# A minibinder against 2-dehydropantoate 2-reductase

The surface this binder covered on 2-dehydropantoate 2-reductase ran from a set of strands and loops across to a group of helices. The 64-residue minibinder met it with two helices and the long loop between them.

Target sequence: MTEDFEIKNVWICGVGGVGGYFGGRVAYNIQRFNADELKVFFLARGMHLDQIKKNGLKLLKEDGEKIYCHPTLASKDIQNFPPPDLCLICVKSYDLKPLINTIQNEVSDSTVIIPLMNGIDIYERIRKILKKCVVLPSCVYVGSHIEKPGYVIQTGNPGFFKCGPDPKFPDFNPKPIIDFFEKMNIEMNWQENPYPAIWKKYLLVASFALVSAKTNQTLGEIIESEKSKKVLEEIMEEIVAIAEKHGVKLEDTIIPDTIEFCRDYPEVKPSYARDIEKGKKNEGDLFGGTIIRMGKELGVPTPRTKSIYNEST

Starting binder: SIETMTREEAEAALAYHQKKYAALNRKFPENGSEFDYLKANPELAETKEIIIRLEDRLEELDAQ

Nothing was tested at the bench: all structures and effects on binding were computed predictions. Each mutant was made from the best design so far, the baseline, and compared with it. Mutated positions always belong to the binder.

## 1. Gly32→Leu

Gly32→Leu was superior by the score. In the binder's loop, glycine had only grazed target Val142 and Lys201, whereas leucine lay against target Leu204 and Phe261. Covering those hydrophobic side chains probably helped, and this mutant became the baseline.

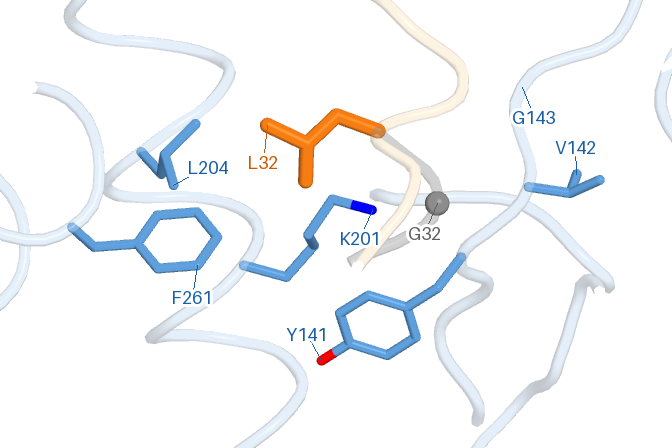
Gly32→Leu, with the old residue in gray, the new in orange and target residues, including Leu204 and Phe261, in blue. The close-ups each come from a single predicted structure, whose polar contacts are dashed; some don't hold up in repeat predictions, and the text doesn't count them.

## 2. Ala22→Lys/Ala40→Leu

The predicted effect of Ala22→Lys/Ala40→Leu was negative, so both were dropped. In the first helix, lysine touched target Asp63 as alanine had. In the loop, leucine kept target Glu267 and Val268 and added Lys269. These contacts did not explain the decline.

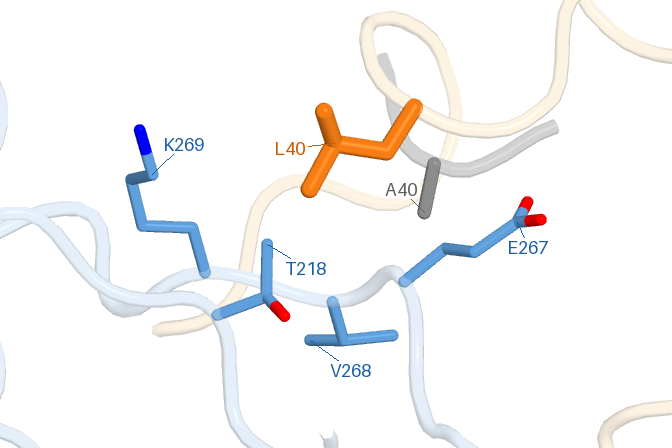
Ala40→Leu beside target Glu267, Val268 and Lys269.

## 3. Tyr21→Ser/Lys39→Arg

Tyr21→Ser/Lys39→Arg was far inferior by the score, and the baseline stood. The first-helix tyrosine had rested on target Leu60, Glu62 and Gly64 and hydrogen-bonded to the Gln154 backbone. Serine offered only a bond to the target's Glu62 backbone. In the loop, arginine stayed near target Arg274 and also approached Lys278. Lost packing and charge repulsion may both have contributed.

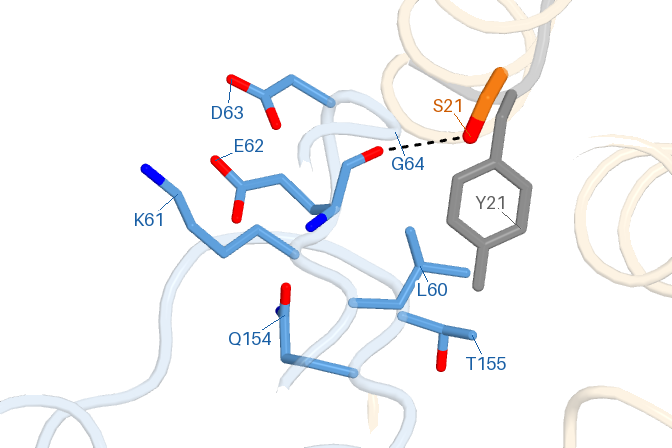
Tyr21→Ser beside target Leu60, Glu62, Gly64 and Gln154.

## 4. Asn31→Ser/Leu44→Asn

Asn31→Ser/Leu44→Asn had a negative predicted effect and was set aside. The loop asparagine had touched target Tyr141, Val142 and Gly143 and bonded to the Asn157 backbone; serine retained only Tyr141. In the second helix, position 44 lost its steady contact with target Thr155. Either loss could have mattered.

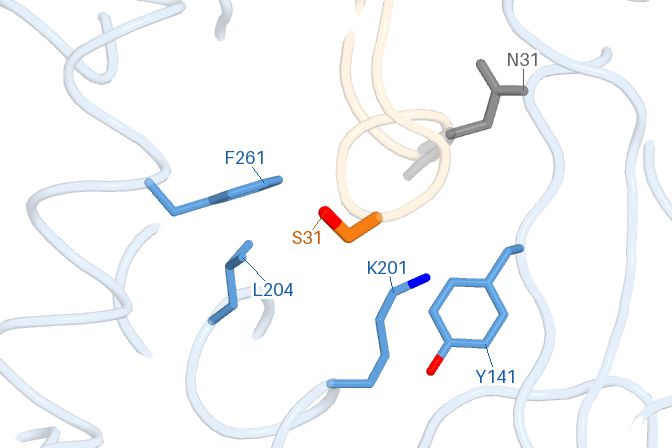
Asn31→Ser near target Tyr141 and Lys201, with the old binder overlaid on the new pose.

## 5. Asn25→His/Ser33→Met

By the score, Asn25→His/Ser33→Met was far inferior, and neither mutation was kept. Histidine preserved the first helix's hydrogen bonds to the target backbone at Glu62 and Gly156. In the loop, methionine added target Asn118 and Val140 to the existing Val142 contact. However, binder Tyr21 lost its bond to target Gln154, and binder Leu44 left target Thr155, suggesting that the extra bulk disturbed the fit.

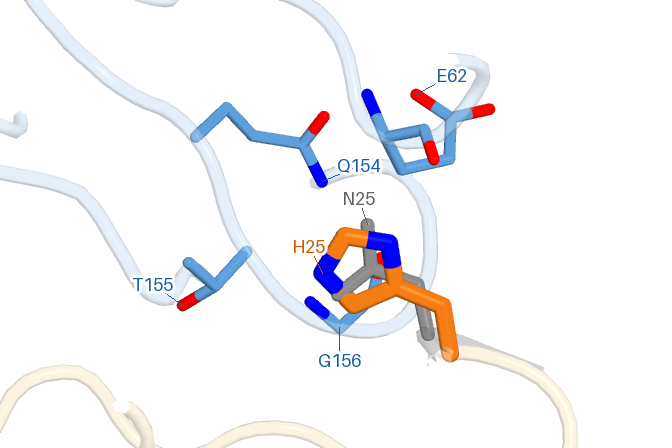
Asn25→His beside target Glu62, Thr155 and Gly156.

## 6. Asn25→Ser

Asn25→Ser was inferior by the score, leaving the baseline unchanged. Asparagine had bridged the backbones of target Glu62 and Gly156, but serine only brushed them. It was probably too short to span the two loops.

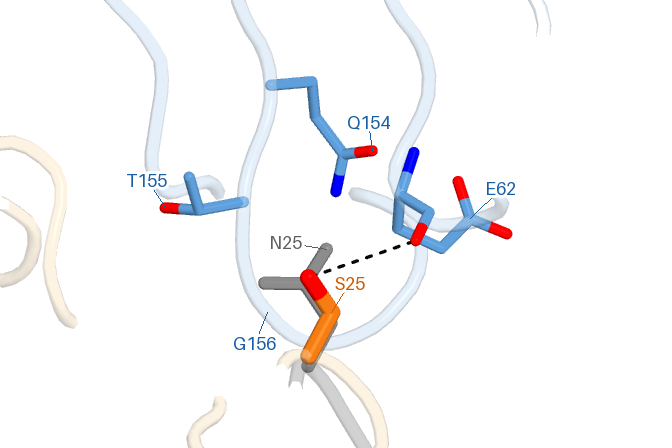
Asn25→Ser beside target Glu62, Thr155 and Gly156.

## 7. Asn31→Thr/Phe35→Lys

For Asn31→Thr/Phe35→Lys, the predicted effect was strongly negative, and the pair was discarded. The loop phenylalanine had nestled among target Leu204, Leu219, Val268 and Pro270. Lysine abandoned that pocket, plausibly because burying a charge is costly. Threonine made only faint contacts, and binder Glu34 lost its backbone bonds with target Ser271.

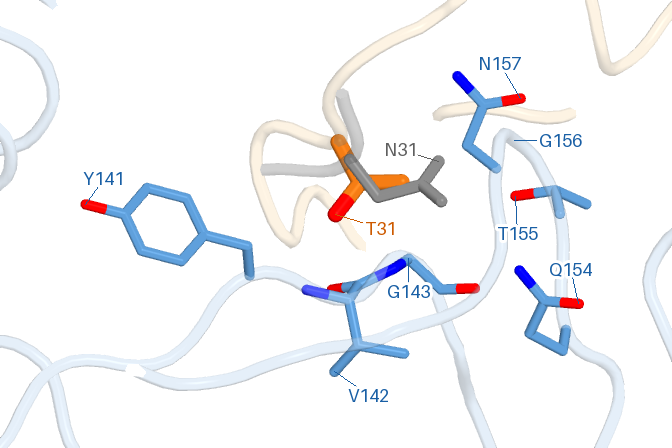
Asn31→Thr near target Tyr141, Val142, Gly143 and Asn157.

## 8. Glu30→Ala/Ile51→Leu

Glu30→Ala/Ile51→Leu had a positive predicted effect, and both mutations entered the baseline. In the loop, alanine kept target Phe160 and exchanged a hydrogen bond to Tyr265 for packing against Tyr141. In the second helix, leucine settled onto target Leu60, which isoleucine had scarcely reached. Either nonpolar contact may have helped, although binder Leu32 slipped off target Leu204.

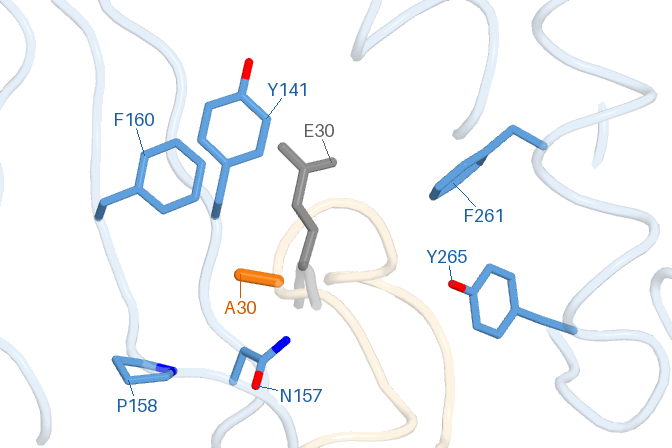
Glu30→Ala among target Tyr141, Phe160 and Tyr265.

## 9. Asn31→Phe

Asn31→Phe was about level by the score and was not adopted. In this baseline, asparagine touched target Phe261 and bonded through its backbone to target Lys201. Phenylalanine kept both and added packing against target Tyr141, Lys200, Lys201 and Leu204. Binder Ser33 lost its backbone bond to target Lys201, perhaps offsetting the gain.

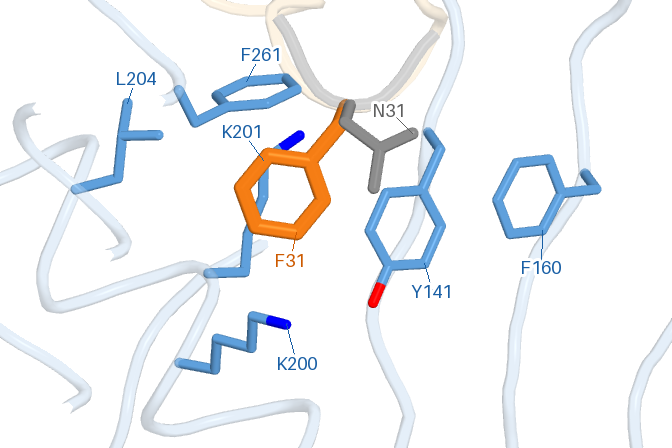
Asn31→Phe among target Tyr141, Lys201, Leu204 and Phe261.

## 10. Asp36→Arg/Lys48→Arg

Asp36→Arg/Lys48→Arg came out inferior by the score, so the baseline held. The loop aspartate had formed a salt bridge with target Arg274. Arginine gained a bond to target Ser271 but placed like charges together. Position 48, in the second helix, kept its bridge to target Glu147, making the charge reversal the likelier cause.

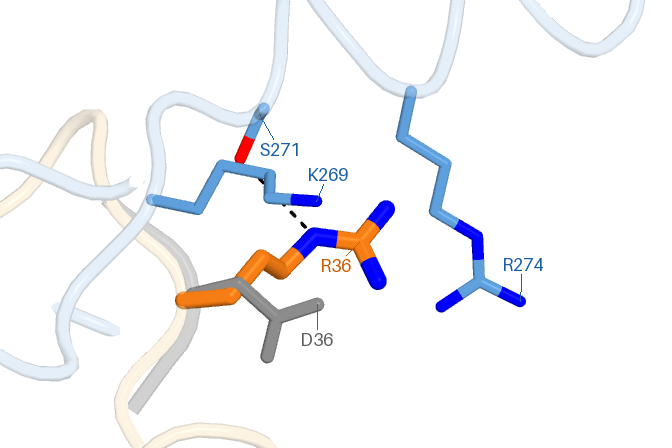
Asp36→Arg beside target Lys269, Ser271 and Arg274.

## 11. Asn31→Trp/Glu34→His

The predicted effect of Asn31→Trp/Glu34→His was roughly neutral, and neither went forward. Tryptophan added packing against target Tyr141, Lys200 and Lys201. Histidine preserved glutamate's bonds to target Asn118 and Ser271 while removing a negative charge near target Glu283. The contacts left the lack of improvement unexplained.

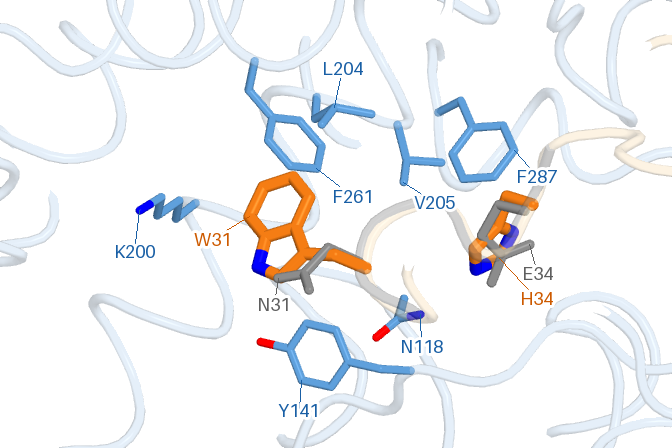
Asn31→Trp/Glu34→His among target Asn118, Tyr141, Val205 and Phe261.

## 12. Tyr21→Arg/Asn25→Thr

Tyr21→Arg/Asn25→Thr was far inferior by the score and was dropped. The original pair had tied the first helix to the target backbone at Glu62, Gln154 and Gly156. The mutant could not be placed reliably on the target, so its contacts were unknown.

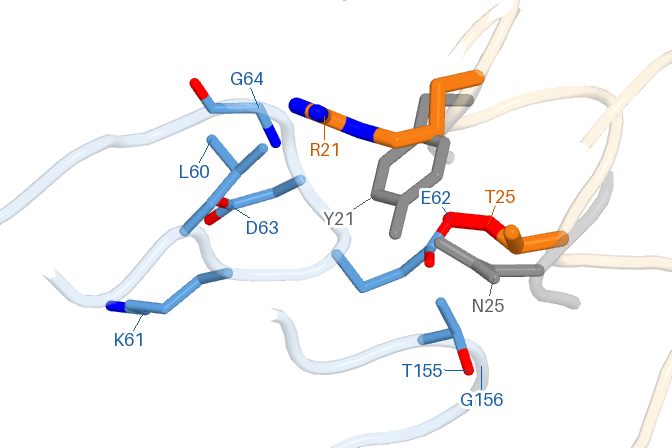
Tyr21→Arg/Asn25→Thr with target Leu60, Glu62 and Gly156.

## 13. Ile52→Met

Ile52→Met made little difference by the score, and isoleucine stayed. Both side chains reached from the second helix to target Glu147 and Tyr151, apparently serving about equally well.

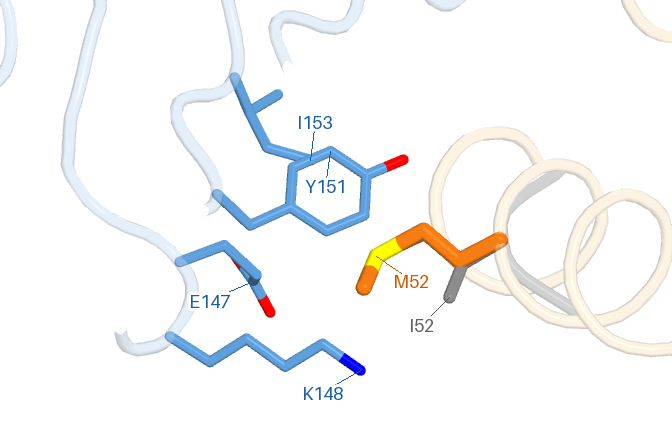
Ile52→Met beside target Glu147 and Tyr151.

## 14. Phe35→Lys/Lys39→Leu

Phe35→Lys/Lys39→Leu had a large negative predicted effect and was not retained. Leucine removed a positive charge near target Lys278 and leaned on target Arg274. But position 35 again vacated its hydrophobic pocket, and binder Ser33 and Glu34 lost hydrogen bonds. Both mutants carrying Phe35→Lys fell steeply, which implicated it, though it was never tried alone.

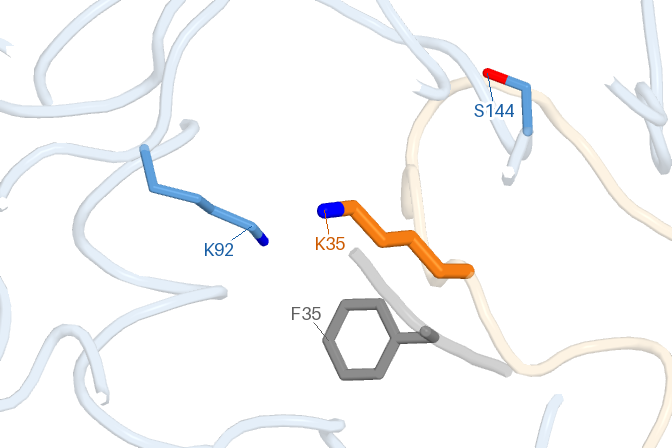
Phe35→Lys with target Lys92 and Ser144, the old binder overlaid on the new pose.

## 15. Phe28→Tyr/Glu55→Tyr

Phe28→Tyr/Glu55→Tyr was superior by the score and became the baseline. In the loop, position 28 kept its backbone bond to target Asn157 and traded contact with Val268 for a hydrogen bond to Glu267. In the second helix, position 55 gave up a salt bridge to target Lys66 but bonded to the target backbone at Gly64 and Lys66. Either new hydroxyl could have supplied the benefit.

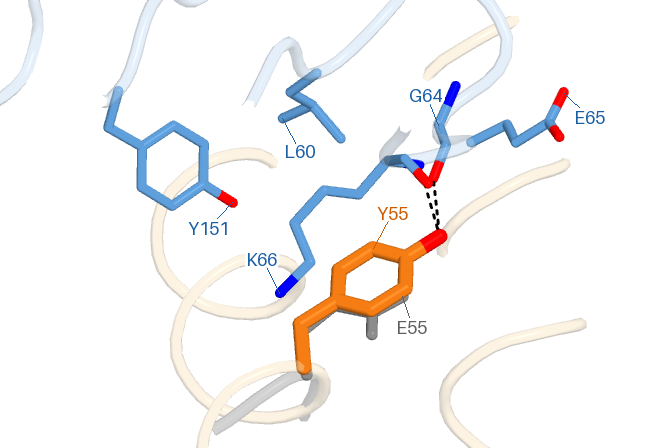
Glu55→Tyr beside target Gly64 and Lys66.

## 16. Tyr21→Ser/Ile52→Ser

With Tyr21→Ser/Ile52→Ser, the predicted effect was strongly negative, and the baseline remained. Position 21 again lost its aromatic packing, while position 52 kept target Tyr151 but lost Glu147. Binder Tyr28 also lost its backbone bond to target Asn157, suggesting that the disturbance spread into the loop.

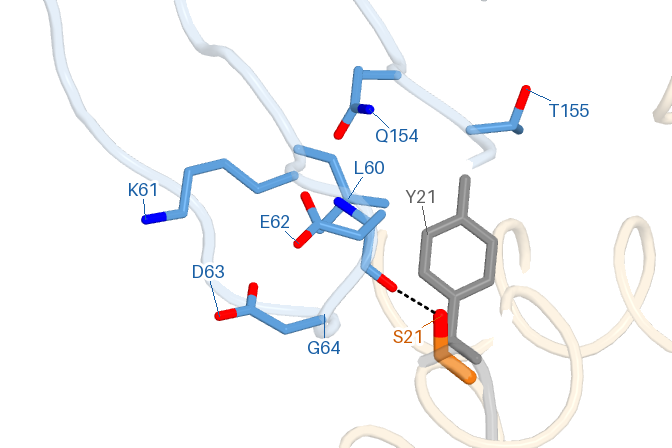
Tyr21→Ser near target Leu60, Glu62 and Gln154.

## What the predictions favored

The best design was mutant 15, carrying Phe28→Tyr/Glu30→Ala/Gly32→Leu/Ile51→Leu/Glu55→Tyr. It was far superior to the start by the score, and its interface was confidently predicted.

Final binder: SIETMTREEAEAALAYHQKKYAALNRKYPANLSEFDYLKANPELAETKEILIRLYDRLEELDAQ

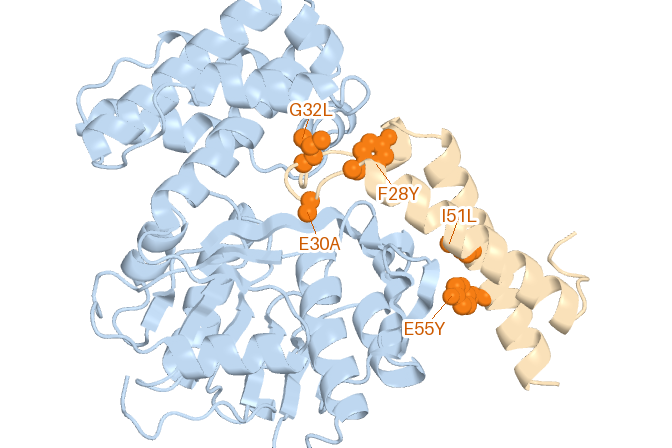
The final complex, with the target pale blue, the binder pale orange and side chains changed from the start as orange spheres.

The predictions favored hydrophobic side chains in the binder's loop: Phe35 in the pocket around target Leu204, Leu219 and Val268, and Leu32 against target Phe261, the only gain traced to a single mutation. On the first helix, they favored aromatic Tyr21 and Asn25, both hydrogen-bonded to the target backbone. An acidic side chain at binder position 36 appeared to suit target Arg274.

Binder Ala30 and Leu51 were favored as a pair, as were Tyr28 and Tyr55. Position 31 tolerated large aromatics and position 52 methionine, without clear benefit.

The changes to avoid, judging mostly from paired mutations, were removing the ring at 21, replacing asparagine at 25, and putting positive charge at 35 or 36. Extra contacts alone did not ensure better predicted binding.